Designing a minibinder against an OmpA-like domain

The target is an OmpA-like domain-containing protein from Metallibacterium scheffleri, and the sequence used may be just one domain of it. The site spans the target's first helix, the exposed edge of its beta sheet and nearby loops. All structures and binding effects here are predicted by computation, with no experimental measurements behind them.

Target sequence: MADSIAILAQAADTLKRYPDVTIQIDGYTDAIGSQAYNLKLSDRRAEFVANYLTAHGVPASQIVGTKGFGKDDPVASNKTAEGRTRNRRVEFKVENAAGMDQPQQ

Starting binder, 63 residues: MKKKFDLFKIRKLTSKELLKLGAKKITDFKGRTLYSLIDNNITFYIEISKDGSSRFVIPTKNL

Structure prediction before any mutation:
């Protein structure tokens, strides 16, 4: 459960090792509440993740953008608490993977 | 790839390859499959979509 910051720290390290890789950061919520509310919440979470990465040394040029999707595109059933936990997430979509075979030292 | 986690190599893996690396299936929902993989005491999450594409997933429970 408490792994999200550890995951972000590792993601920042990895992105710095691959300076030509760019990502899109997409936020998602569970289905509780209105979509209007959830769009804003998921936007803020995507922005939080982007800001964490830049604060930890990832150049802003490696982040194509952030976008919240609210309660769209669930990865698990919203009918269970466990499923809703899985839906409350941010996803990295790799937009450019040039140079992945040549990591920085 | 060495012992260290490599975020972008995981995104290239099929479900079969993820399982060979020790990943655990967490959910399978409407053609989307979420896996967890533990590396160096960190749990990473990968979603494989129906079309075979993958994304790196970060839970936001504590963000």
């Amino acid at each position: 459960m408490a792994d999200s910051i550890a995951i972000l720290a590792q993601a920042a390290d990895t992105l710095k090792r691959y300076p030509d890789v760019t990502i899109q950061i997409d936020g998602y919520t569970d289905a509780i509440g209105s979509q209007a509310y959830n769009l804003k919440l998921s936007d803020r979470r995507a922005e939080f993740v982007a800001n964490y990465l830049t604060a930890h040394g990832v150049p802003a040029s490696q982040i194509v953008g952030t976008k919240g999707f609210g309660k769209d595109d669930p990865v698990a059933s919203n009918k269970t608490a466990e499923g809703r936990t899985r839906n409350r997430r941010v996803e990295f979509k790799v937009e450019n993977a040039a140079g992945m075979d040549q990591p920085q030292q | 790839m060495k012992k260290k986690f490599d975020l972008f190599k995981i995104r290239k893996l099929t479900s079969k390859e993820l399982l060979k690396l020790g990943a655990k299936k967490i959910t399978d929902f409407k053609g989307r499959t979420l896996y967890s993989l533990i590396d160096n005491n960190i749990t990473f999450y990968i979603e494989i979509s129906k079309d075979g594409s993958s994304r790196f997933v970060i839970p936001t429970k504590n963000l």

Each trial edits the reference, the best binder so far, and is compared with it. Edited residues always belong to the binder.

Trial 1 puts isoleucine in place of Phe29, which lies against the target loop from Pro74 to Ser77, and alanine in place of Arg55, which forms salt bridges with target Asp26 and Glu91. Computed binding goes down. Ile29 reaches only Val75 and Ala76 of that loop, and Ala55 loses both bridges. Either loss could contribute.

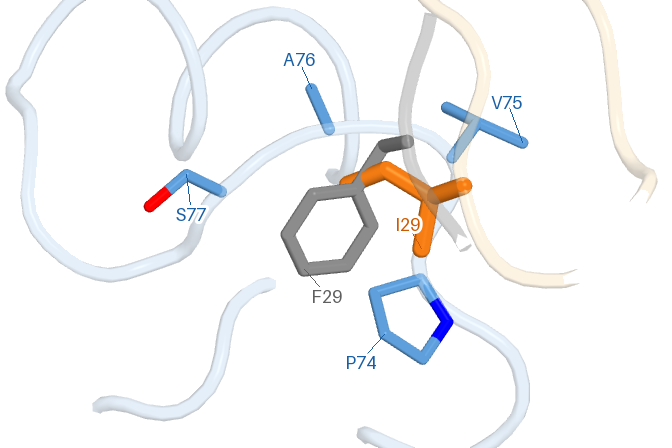
Isoleucine (orange) in place of Phe29 (gray), beside target Pro74 to Ser77 (blue). Here and below, any dashes link polar atoms that lie close in one sampled model; the text counts only contacts that most of the models share.

Trial 2 pairs isoleucine in place of Phe29 with arginine in place of Glu47, which touches target Val75 near the like-charged Glu91. Computed binding holds about level. Arg47 bridges to target Asp73 and Glu91 but approaches the positive Arg89. Either the smaller residue at 29 costs little or the new bridges offset it.

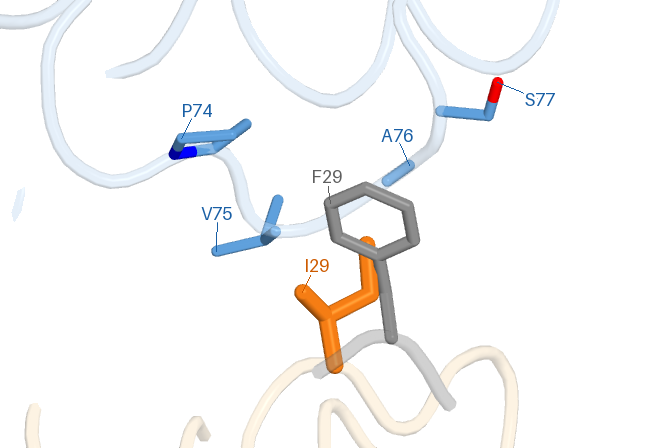
Isoleucine in place of Phe29, with target Pro74, Val75, Ala76 and Ser77.

Trial 3 has glutamine in place of Ile58, a strand residue nestled against target Ile7, Leu8 and Phe92, and valine in place of Leu63, which touches target Ser4 and Phe48. Computed binding goes down sharply. Gln58 hydrogen-bonds to target Ser4 but leaves Leu8, while Val63 trades its partners for Arg88. A polar amide probably suits this greasy pocket poorly, though the second edit may share the cost.

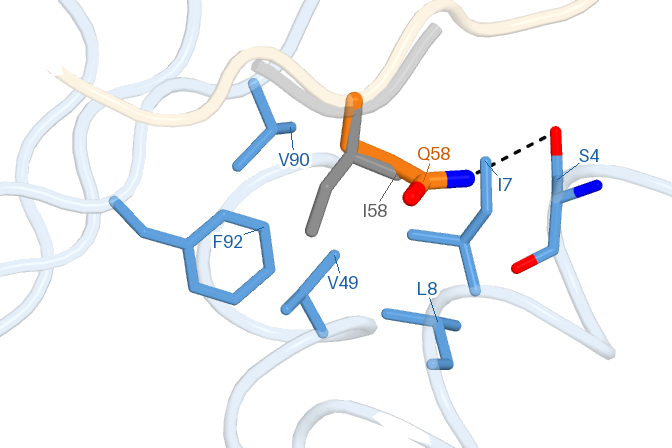
Glutamine in place of Ile58, among target Ser4, Ile7, Leu8, Val90 and Phe92.

Trial 4 places valine at Ile42, which touches target Ala6, and alanine in place of Ile58, in the same pocket. Computed binding goes down. Val42 keeps its contact. Ala58 retains the backbone hydrogen bonding to target Val90 but no longer reaches Leu8, suggesting an underfilled pocket.

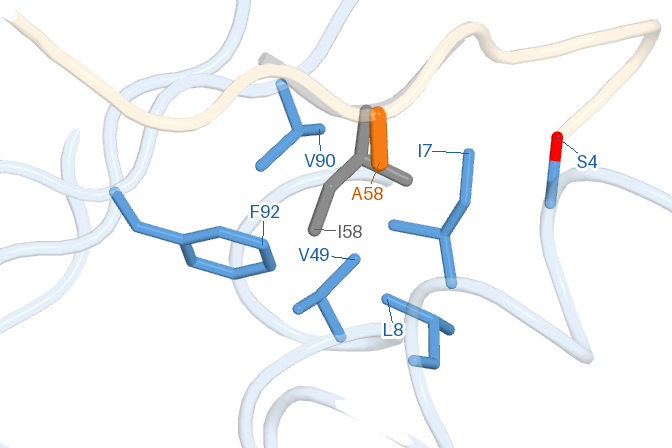
Alanine in place of Ile58, with target Ile7, Leu8, Val90 and Phe92.

Trial 5 introduces serine in place of Leu7, which rests on target Ala11, Thr14 and Phe92, and tryptophan in place of the salt-bridging Arg55. The result is a large drop in computed binding. Ser7 only grazes target Ala11, and Trp55 lies against Lys93 with no bridges. Losing hydrophobic cover and charge pairing together is the likely cause.

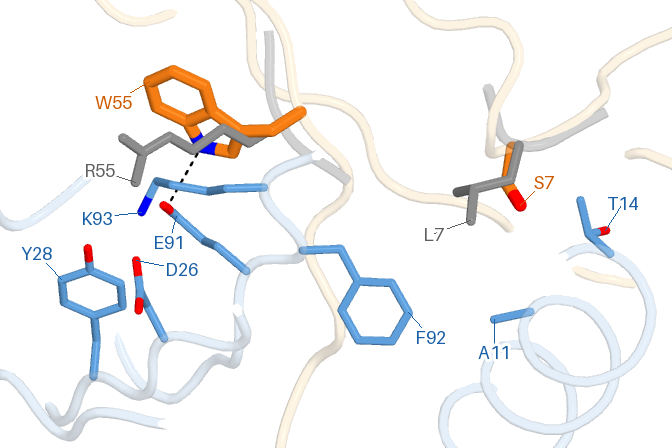
Tryptophan in place of Arg55 and serine in place of Leu7, with target Ala11, Thr14, Asp26, Glu91 and Lys93.

Trial 6 uses leucine in place of Lys2 and isoleucine in place of Lys9. Neither lysine has a steady contact with the target. Computed binding goes up, and this design becomes the reference. Leu2 brushes target Tyr18, and Ile9 settles on Ala11, Thr14 and Leu15. The binder's helix shifts its contacts: its Asp6 now hydrogen-bonds to target Thr14, while its Leu7 and Phe8 give up some packing. Covering the target's helix with a nonpolar side chain plausibly helps, although the two edits are not separated.

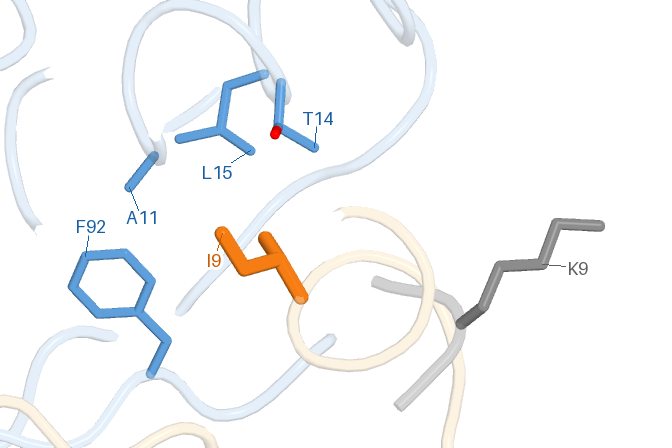
Isoleucine in place of Lys9, with the old binder laid onto the new pose, near target Ala11, Thr14, Leu15 and Phe92.

Trial 7 tests asparagine in place of Asp6, which contacts target Thr14 and Tyr18 and bridges to Arg17, with lysine in place of Ile58, here against target Leu8 and Phe92. Computed binding goes down steeply. The binder finds no reliable placement, so new contacts cannot be read. Forcing a charge into the hydrophobic pocket is a plausible explanation, and asparagine also lacks the charge for a salt bridge.

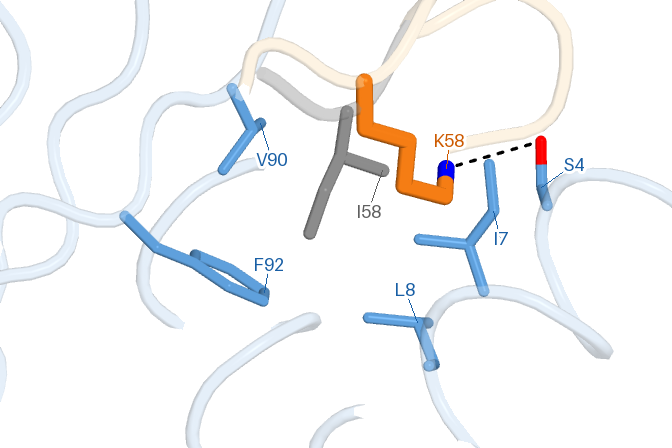
Lysine in place of Ile58, with target Ile7, Leu8, Val90 and Phe92.

Trial 8 puts leucine in place of Arg32, which touches target Val75 and bridges to Asp73, and serine in place of Thr60, which meets target Arg45 and Arg88 to Val90. Computed binding barely moves. Leu32 touches both old partners without the bridge. Ser60 loses target Val90 but keeps its bonds to the Arg88 backbone and adds one to Arg45, so a small hydroxyl side chain may suffice.

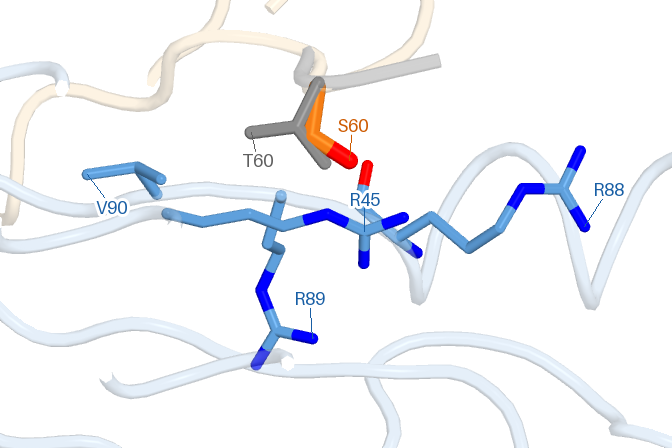
Serine in place of Thr60, beside target Arg45, Arg88, Arg89 and Val90.

Trial 9 combines phenylalanine in place of Asp6, the partner of target Thr14 and Arg17, with valine in place of Phe29 on the target loop. Computed binding stays about the same. Phe6 only skims target Thr14 and Tyr18, and Val29 keeps Val75 and Ala76. Neither the bridge nor the full ring at 29 seems essential, which points toward Lys58 as the larger problem in trial 7.

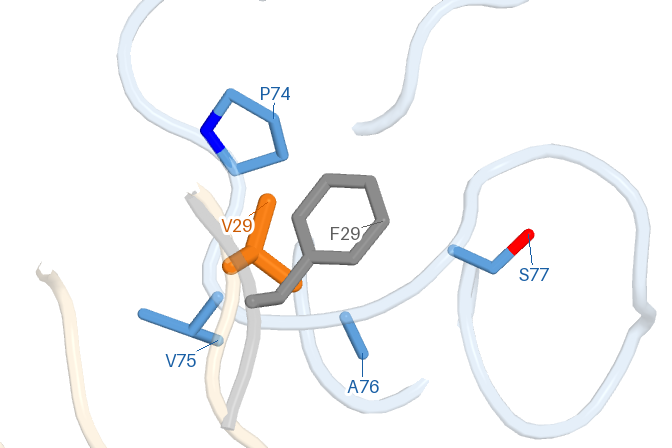
Valine in place of Phe29, facing target Pro74 to Ser77.

Trial 10 has arginine in place of Lys12, which lightly touches target Val94, and aspartate in place of Glu47, which in this reference bridges to target Arg89 while sitting near Glu91. There is no clear change in computed binding. Arg12 hydrogen-bonds to the target backbone at Val94 and Glu95. Asp47 loses the bridge and remains near Glu91, so gains and losses may cancel.

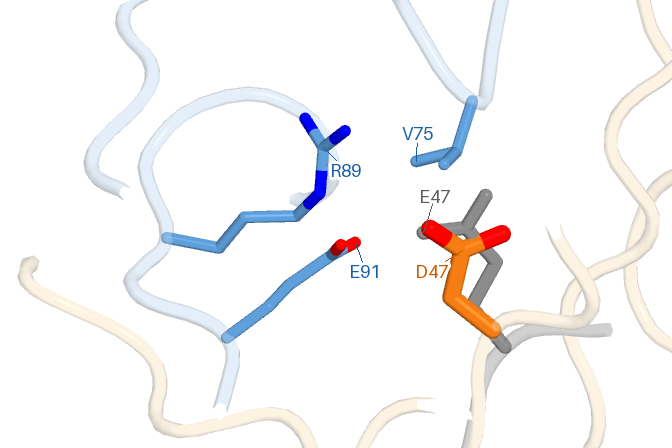
Aspartate in place of Glu47, near target Val75, Arg89 and Glu91.

Trial 11 brings isoleucine in place of Phe29, on the target loop, together with leucine in place of Ser54, which has no steady contact. Computed binding goes down. Ile29 again covers less of the loop, and Leu54 scarcely reaches target Phe92. Binder Ile9 also loses target Ala11 and Leu15, which may matter more, since smaller residues at 29 are tolerated in trials 2 and 9.

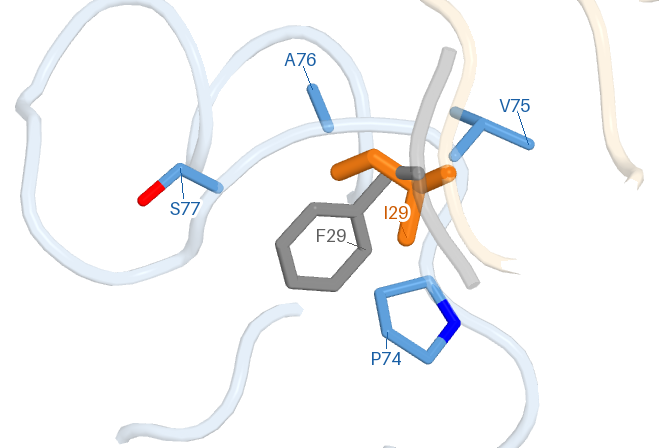
Isoleucine in place of Phe29, against the target loop from Pro74 to Ser77.

Trial 12 tries alanine in place of Ile9, which covers target Ala11, Thr14 and Leu15, and leucine in place of Pro59, whose backbone hydrogen-bonds to target Ser4. Down goes computed binding. Leu59 keeps that bond and adds contact with target Arg86, whereas Ala9 has no steady partner. The lost helix packing is the likelier cause, though removing proline could also loosen the binder.

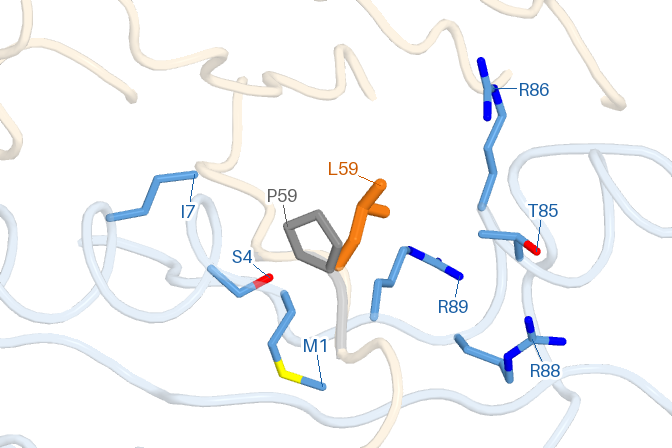
Leucine in place of Pro59, with target Ser4, Ile7 and Arg86.

Trial 13 sets glutamate in place of Asp6, which engages target Thr14, Arg17 and Tyr18, and alanine in place of Glu47, which lies near both target Arg89 and Glu91. Computed binding goes up, making this the new reference. Glu6 keeps the hydrogen bond to target Thr14 and the bridge to Arg17, but leaves Tyr18. Ala47 makes only faint contact, shedding both the bridge and the repulsion from target Glu91. Relieving that repulsion may help, but Arg47 also removes it in trial 2 without a net gain, so the contacts do not settle the reason.

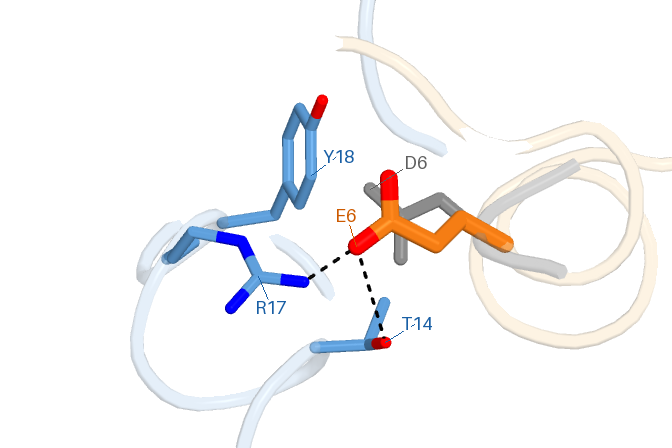
Glutamate in place of Asp6, beside target Thr14, Arg17 and Tyr18.

Trial 14 puts tyrosine in place of Arg11, which hydrogen-bonds to the backbone of target Ala98, and leucine in place of Lys12, which rests on target Val94. Computed binding goes down. Tyr11 only brushes target Met100, Leu12 has no lasting contact, and the binder's Glu6 and Ile9 lose some of theirs. This loop may help hold the binder's helix in position.

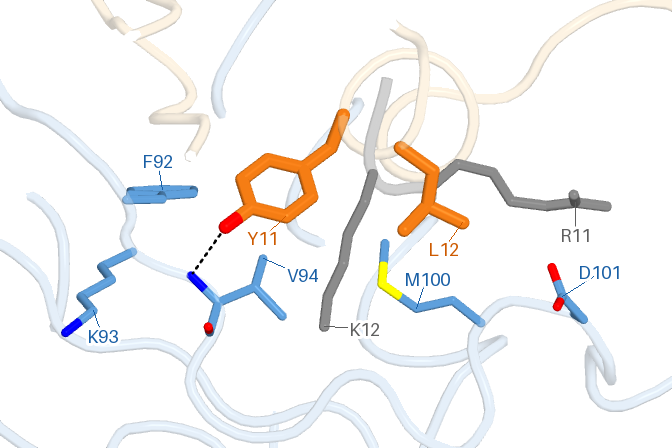
Tyrosine in place of Arg11 and leucine in place of Lys12, with the old binder laid onto the new pose, near target Val94 and Met100.

Trial 15 takes tryptophan in place of Ile42, next to target Ala6, and aspartate in place of Arg55, the partner of target Asp26 and Glu91. With this pair, computed binding goes down. Trp42 spreads over more of the target's helix. Asp55 bridges to target Lys93 but forfeits both original bridges and faces the like-charged Glu91, probably a poor exchange.

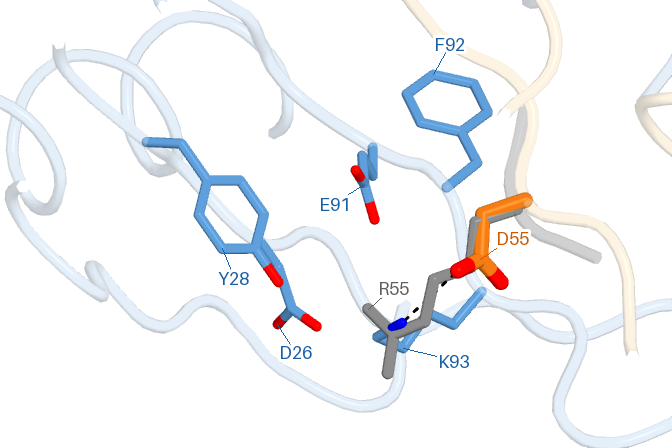
Aspartate in place of Arg55, with target Asp26, Glu91 and Lys93.

Trial 16 uses histidine in place of Thr43, which grazes target Ile7, and tyrosine in place of Ile58, against target Ile7, Leu8 and Phe92. Computed binding goes down here too. His43 touches target Met1. Tyr58 reaches target Ser4 and Val49 and keeps Leu8, but leaves Ile7 and Phe92, suggesting that the ring fits this pocket less well than isoleucine.

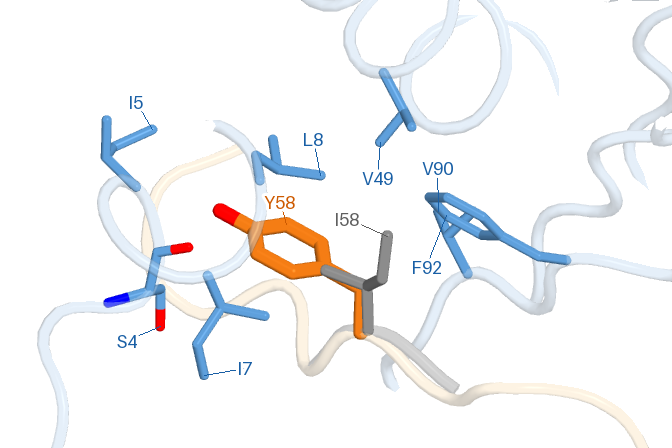
Tyrosine in place of Ile58, among target Ser4, Ile7, Leu8, Val49 and Phe92.

Trial 17 has lysine in place of Arg11, bonded to the target Ala98 backbone, and lysine in place of Ile38, which has no steady contact. Computed binding is essentially unchanged. Lys11 preserves the bond and also touches target Met100, while Lys38 stays clear of the target. Either long, basic residue appears to serve at 11.

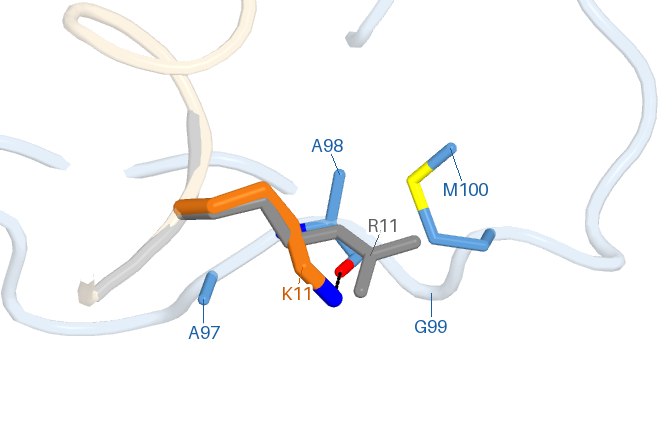
Lysine in place of Arg11, beside target Ala97 to Met100.

Trial 18 joins glycine in place of Arg11, the contact to target Ala98, with isoleucine in place of Phe29 on the target loop. Computed binding goes down. Ile29 again keeps only target Val75 and Ala76. Gly11 loses the bond to target Ala98, and neighboring binder Ile10 loses its backbone bond there too, so the binder's loop may be less well anchored.

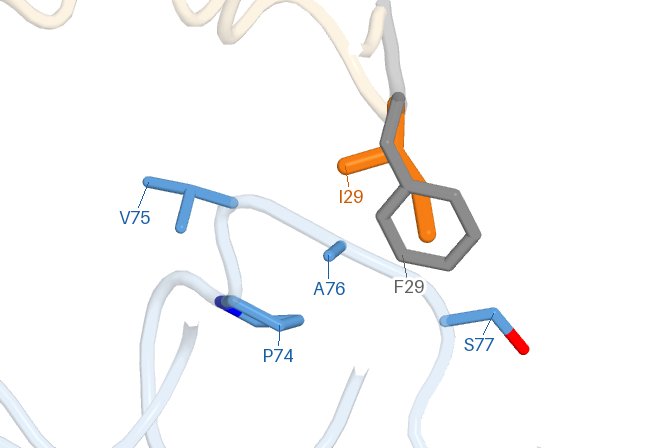
Isoleucine in place of Phe29, next to target Pro74, Val75, Ala76 and Ser77.

The best design is the reference from trial 13, carrying leucine in place of Lys2, glutamate in place of Asp6, isoleucine in place of Lys9 and alanine in place of Glu47. Its computed binding is far above the starting binder's, and its interface is predicted with confidence.

Final binder: MLKKFELFIIRKLTSKELLKLGAKKITDFKGRTLYSLIDNNITFYIAISKDGSSRFVIPTKNL

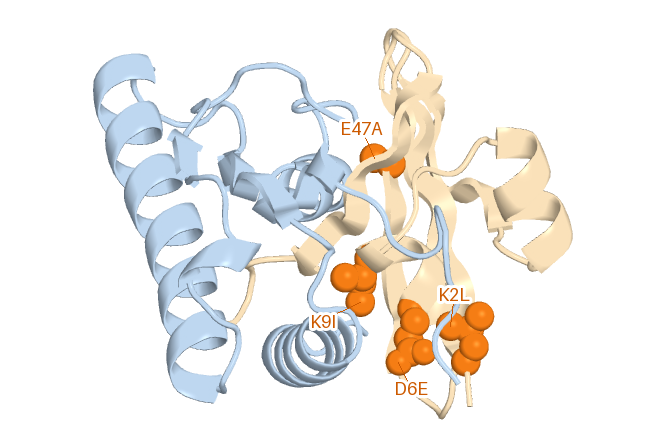
The whole final complex, with the target pale blue, the binder pale orange and side chains that differ from the start as orange spheres.

The predictions favor a binder strand that extends the target's sheet, with binder Phe56, Ile58 and Thr60 pairing by backbone to target Phe92, Val90 and Arg88. Position 58 is best served by isoleucine against target Ile7, Leu8 and Phe92, and position 55 by arginine reaching target Asp26 and Glu91. They also favor a branched hydrophobic residue at 9 over target Ala11, Thr14 and Leu15, and arginine or lysine at 11 bonding to target Ala98. Glutamate at 6 with alanine at 47 is favored as a pair, while positions 29, 32 and 60 appear more forgiving.

Because every trial changes two residues, the cautions are inferences. The predictions argue against a polar, charged, tiny or bulky side chain at 58, removing the positive charge at 55, and trimming the residues at 9 or 11.